Client: An exposed tyrosine sits on a strand of my target, ribosome-binding factor A from Carboxydocella. How does my minibinder meet it?

The target is: MGGHRPQRVAEEIKKELAKILREDVKEEVLRLVTVTAVNVSSDLRYVKIYFTLLGGKGDKGAVAELLEKSSGWLRGELGRRLRLRFAPELQFVYDESIEHGARIMELLNKVNQNEESRD

The starting binder is: NFRYYLVTYHMRLVRKALIRRGVMSQEEINAAFDEMERKAKDGDGIGQVYDMMESYLLMLLAQ

Structure prediction before any mutation:
């Protein structure tokens, strides 16, 4: 697909992968996966897929392992749906942003309480 | 992009806390947040941005 920019390909991958995980996977645990971001290399060969689990629950290690085991099939599905000449390599990374954000808010609350006690 | 939105939301809150406490000069705060913004735009750098924010907040709590 000549002329595609990595950003546009990333957006299309995110949309199609969400559909595949919702509609076409046999393992019910994969329906809990939410894709939070997709980064595509400039040569379109490598795709990093950030994911979280619905409600922050579930075994993220087991889900990551299952996604990696399914990566060949997912590459094939993405290649077909997006009409890619060569299916990119997929890497699945658990997105820790929600946990990180919760920690930042916890510390901010402590800083705010500390300010109040300094009066 | 959810990840970028989330981290930049937290960056704004931490920046305000640093400004209120006055332990860093404006130049130091600007330089720190310019660096965090570059890392946040990368996506892969968002974890590092959270580490930097945590370090600043722990510094404030140690005061």
């Amino acid at each position: 697909m000549g002329g595609h920019r990595p950003q546009r390909v990333a957006e299309e991958i995110k949309k199609e992968l969400a559909k595949i995980l919702r509609e076409d996977v046999k393992e019910e645990v994969l329906r809990l996966v939410t894709v939070t971001a997709v980064n595509v290399s400039s040569d379109l060969r490598y795709v990093k897929i950030y994911f979280t689990l619905l409600g922050g629950k579930g075994d993220k290690g087991a889900v990551a392992e299952l996604l990696e085991k399914s990566s060949g099939w997912l590459r094939g599905e993405l290649g077909r749906r997006l009409r890619l000449r060569f299916a990119p390599e997929l890497q699945f990374v658990y997105d820790e942003s929600i946990e990180h954000g919760a920690r930042i808010m916890e510390l901010l609350n402590k800083v705010n309480q500390n300010e109040e006690s300094r009066d | 992009n959810f990840r970028y939105y989330l981290v930049t939301y937290h960056m704004r809150l931490v920046r305000k806390a640093l400004i209120r406490r006055g332990v860093m000069s404006q130049e130091e705060i600007n330089a720190a947040f310019d660096e965090m913004e570059r890392k946040a735009k990368d996506g892969d750098g968002i974890g590092q941005v959270y580490d930097m924010m945590e370090s600043y907040l722990l510094m404030l709590l140690a005061q």

Consultant: Every structure and effect here is computed, with outcomes resting on a model's rating of the interface rather than on measurement. That tyrosine, target Y50, meets binder R3 and D44. Nearby, the binder's first and third helices lie along a target helix bearing I104, L107 and L108. The binder has its own Y50 too.

Client: Is G43P expected to enhance or reduce affinity?

Consultant: It is expected to enhance it, and becomes the parent sequence. Glycine, at the start of the third helix, only grazes target N39 and Y50. Proline rests against both and A37, while binder D42 gains a hydrogen bond to N39. The ring probably adds contact surface and steadies the helix start.

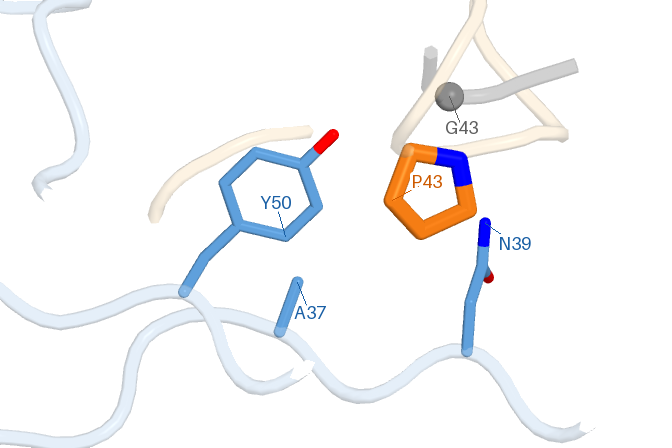
G43P beside target A37, N39 and Y50, with the old side chain gray, the new orange and target residues blue. Only one of the repeated predictions is pictured each time, with dashes for its possible hydrogen bonds; some don't hold up in repeat predictions, and the text doesn't count them.

Client: Does D42Y+Q63E outperform the parent sequence?

Consultant: No, it is predicted to underperform. Tyrosine in the loop gives up the hydrogen bond to target N39, and position 63 only brushes target R118 either way. The lost bond is a plausible cause, though not isolated.

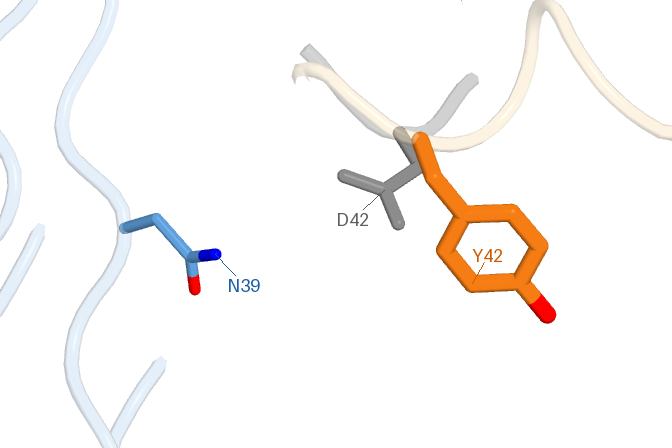
D42Y with target N39.

Client: Does N1S+N30D reduce affinity?

Consultant: No, it raises predicted affinity, and both substitutions join the parent sequence. Like asparagine, the terminal serine skims target T36 and A37, now also K14. Position 30, on the second helix, has no lasting target contact. The contacts leave this gain unexplained.

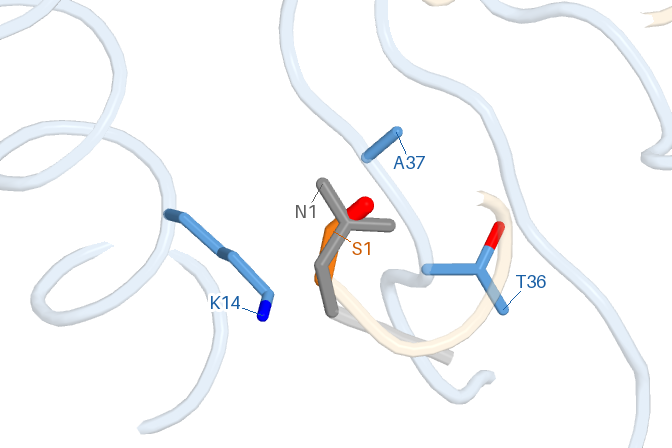
N1S with target K14, T36 and A37.

Client: How does L6I+P43D change affinity?

Consultant: It probably lowers it sharply. In the first helix, isoleucine loses leucine's contact with target S97 and I98. Aspartate at 43 hydrogen-bonds to target N39 but leaves A37, and binder D42 loses its own bond to N39. Poorer nonpolar fit at either site could be responsible.

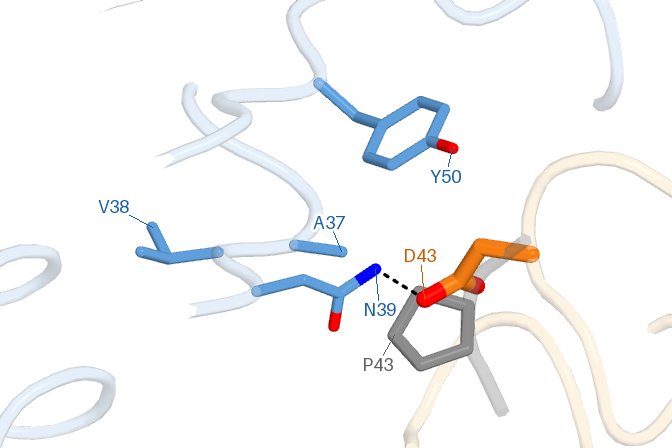
P43D with target A37, V38, N39 and Y50.

Client: Does G45L strengthen binding?

Consultant: No, modelled binding gets much weaker. Neither residue holds a target contact, yet binder F2, L6 and D42 lose contacts with target T36, I98 and N39, respectively. Bulk this early in the third helix may disturb the binder's own shape.

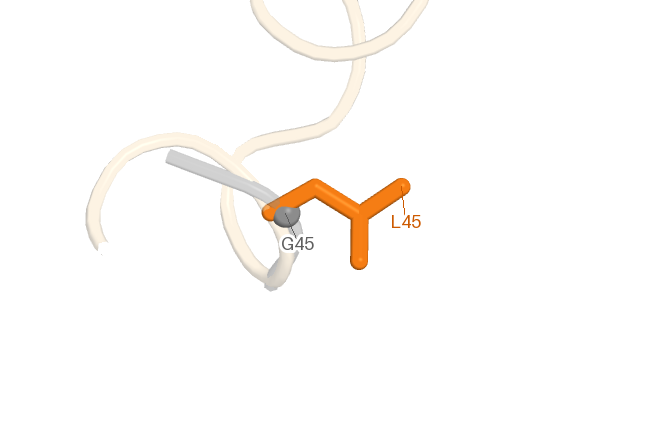
G45L, with no target residue close enough to draw.

Client: Is R20W+Y50R expected to enhance or reduce affinity?

Consultant: It is expected to reduce it greatly. In the parent sequence, R20 bonds with target N112 and E115, while binder Y50 lies against S97, H100 and I104. The variant cannot be placed reliably, so its contacts are unknown. Losing a salt bridge and an aromatic face together may be too much.

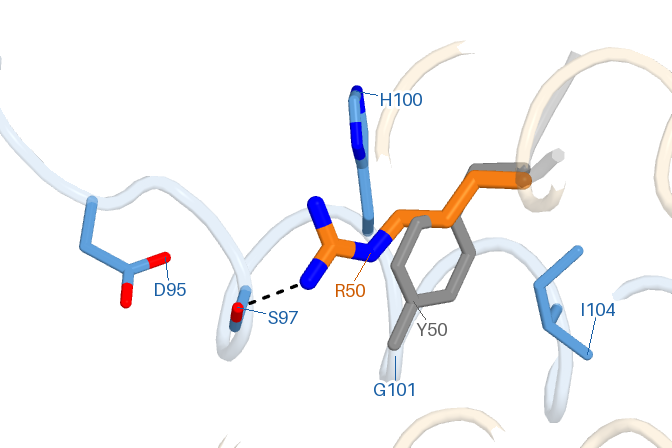
Binder Y50R with target D95, S97, H100, G101 and I104.

Client: Does Q26M outperform the parent sequence?

Consultant: No, they are predicted to perform alike, so it is not kept. Neither side chain engages the target from the second helix. Binder Q63 gains a backbone hydrogen bond to target R118, while V14 loses touch with L108.

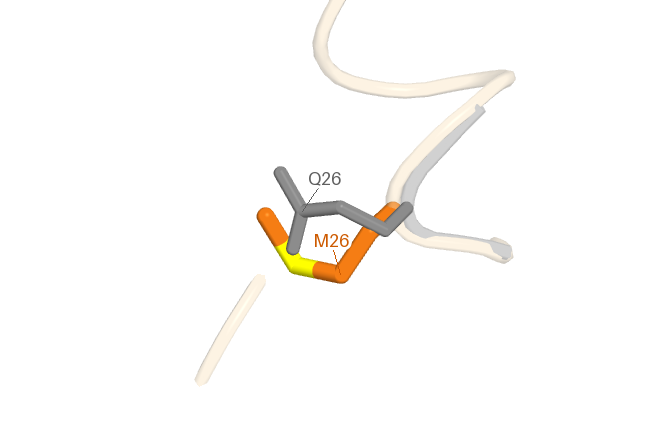
Q26M, with no target residue within drawing range.

Client: Does L6I+A17W reduce affinity?

Consultant: Yes, the prediction is a reduction. Alanine at 17 hardly reaches target L108, whereas tryptophan spreads over V111, N112 and E115, and binder R21 gains a salt bridge to E115. But isoleucine again loses target S97 and I98, and binder F2 and R3 shed contacts. Gains at one end of the helix apparently fail to repay losses at the other.

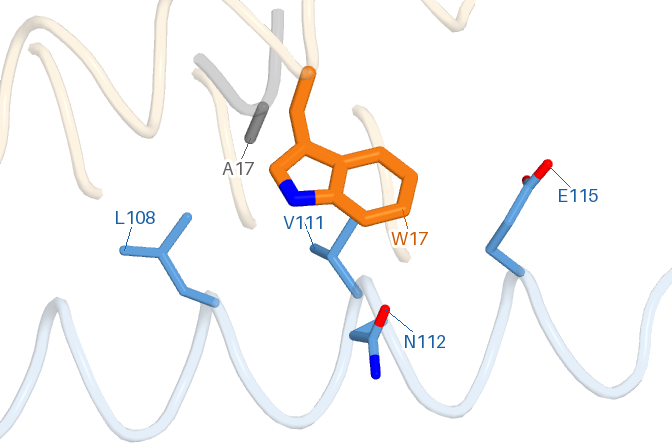
A17W with target L108, V111, N112 and E115.

Client: How does R21K+L57E change affinity?

Consultant: It probably lowers it. Lysine loses arginine's hydrogen bond to target N114. Glutamate, in the third helix, keeps leucine's neighbours I104, L107 and L108 and bonds to the L108 backbone, but burying a charge among these oily target residues is likely costly. Either substitution could contribute.

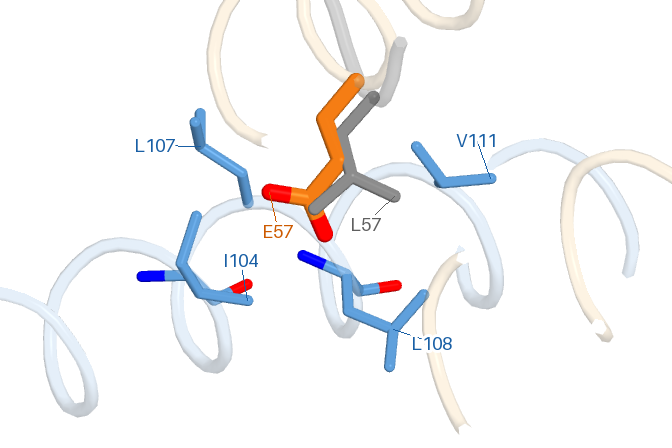
L57E with target I104, L107, L108 and V111.

Client: Does R3H+Y50F strengthen binding?

Consultant: No, predicted binding is far weaker. Histidine hydrogen-bonds to target T36 and D95 but lacks arginine's salt bridge to D95, bond to S97 and contact with target Y50. Phenylalanine keeps the binder tyrosine's contacts and adds G101. That points toward position 3, although the missing hydroxyl could matter.

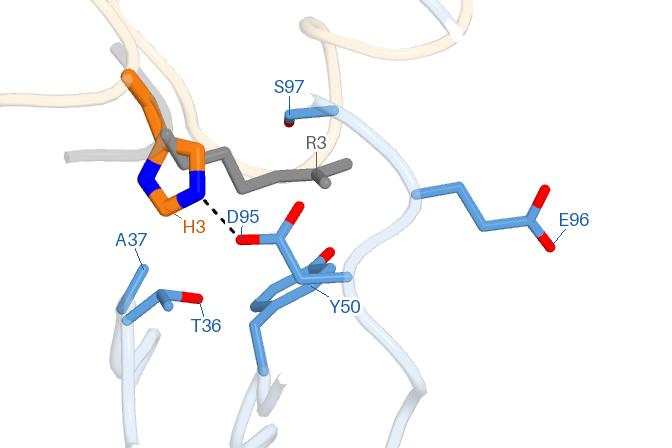
R3H with target T36, A37, Y50, D95, E96 and S97.

Client: Is D44G+E54K expected to enhance or reduce affinity?

Consultant: A large reduction is expected. The third helix loses its salt bridges from D44 to target K48 and from E54 to R103. Glycine retains only a backbone bond to target Y50. Lysine bonds to H100 but sets a positive charge beside R103. These basic target residues seem to prefer acidic partners.

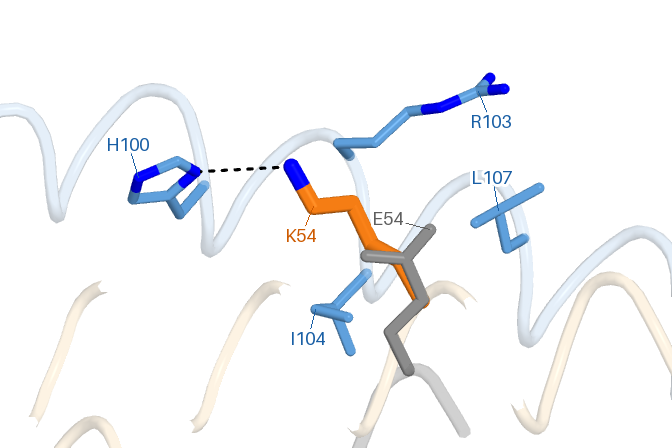
E54K with target H100, R103, I104 and L107.

Client: Does V14A+L58M outperform the parent sequence?

Consultant: No, it is predicted to underperform badly. Valine in the first helix nestles against target L108, which alanine scarcely reaches. Position 58 stays on the fringe of R103 and L107. Lost hydrophobic cover is the likelier explanation, but is not tested alone.

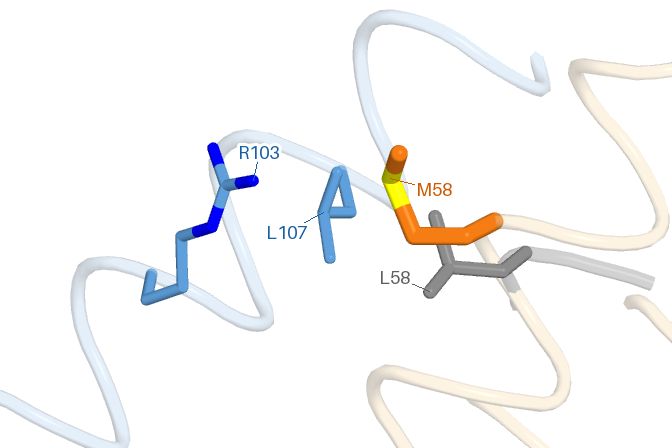
L58M with target R103 and L107.

Client: Does R3Y+L58V reduce affinity?

Consultant: Yes, predicted affinity falls steeply. Of arginine's network, tyrosine keeps only contact with target A37, while valine remains marginal beside L107. As with histidine, the salt bridge to target D95 disappears, suggesting that length and positive charge matter here.

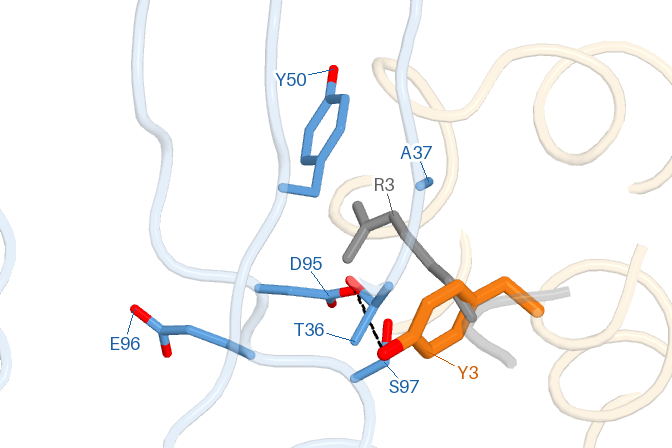
R3Y with target T36, A37, Y50, D95, E96 and S97.

Client: How does H10T change affinity?

Consultant: It probably lowers it a great deal. From the first helix, histidine spans target G101, I104 and M105; threonine reaches only I104. Glycine leaves a hollow on the target helix, which a ring presumably fills better than a short, branched side chain.

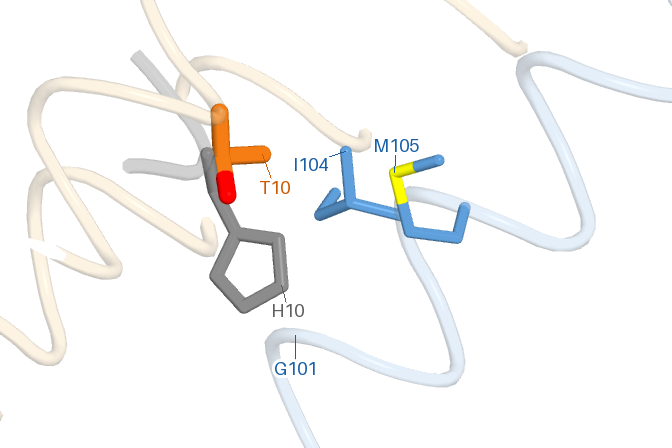
H10T with target G101, I104 and M105.

Client: Does Y5D+A62S strengthen binding?

Consultant: Yes, it strengthens modelled binding, and both enter the parent sequence. Neither position, near opposite ends of the binder, holds a target contact before or after. Binder S1 settles against target A37, and Q63 gains a backbone bond to R118. The effect looks indirect, and its source is unclear.

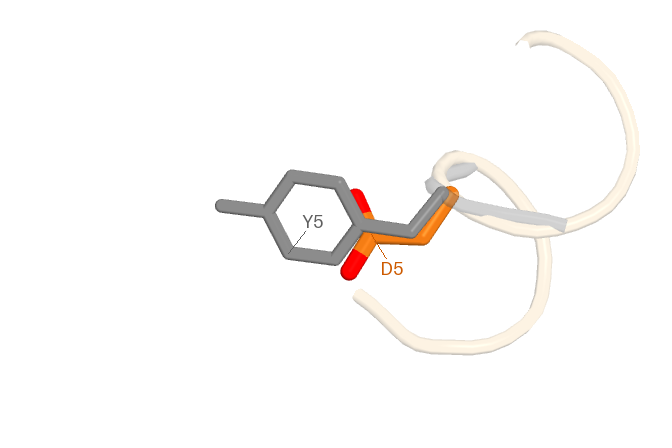
Y5D, with no target residue near enough to show.

Client: Is L13M+E54I expected to enhance or reduce affinity?

Consultant: It is expected to reduce it markedly. Methionine preserves leucine's contacts with target M105 and L108. Isoleucine touches R103 and L107 but cannot form the salt bridge, and binder S1 and F2 slip from the target strand. Together with the lysine variant, this suggests position 54 needs its acid.

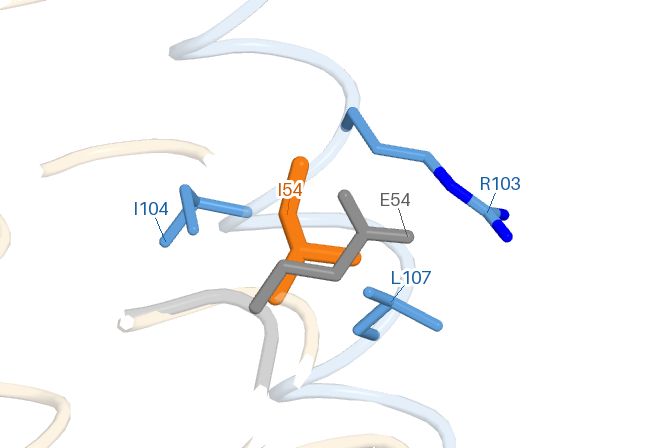
E54I with target R103, I104 and L107.

Client: Which design comes out best?

Consultant: The one carrying N1S+Y5D+N30D+G43P+A62S, with a confidently modelled interface and far better predicted binding than the start.

Its sequence is: SFRYDLVTYHMRLVRKALIRRGVMSQEEIDAAFDEMERKAKDPDGIGQVYDMMESYLLMLLSQ

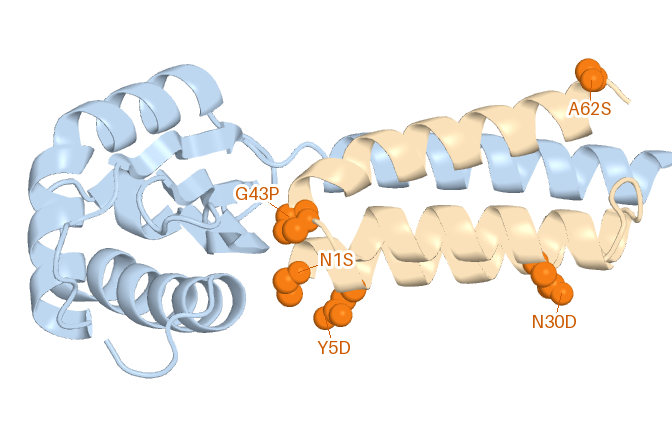
The final complex, with the target pale blue, the binder pale orange and side chains differing from the start as orange spheres.

Client: What does this target want from a binder?

Consultant: The predictions favor a hydrophobic centre bordered by matched charges. Along the target helix, that means binder L6 against S97 and I98, rings at 10 and 50 around I104, and aliphatic side chains at 13, 14 and 57 around L108. At the edges, they favor binder R3 for target D95, R20 for E115, D44 for K48 and E54 for R103. By the target's strands, they favor proline at 43, with D42 bonding to N39.

They disfavor shrinking H10 or putting leucine at 45. Less certainly, since these substitutions come in pairs, they argue against isoleucine at 6, alanine at 14, a buried charge at 57 and breaking the salt bridges.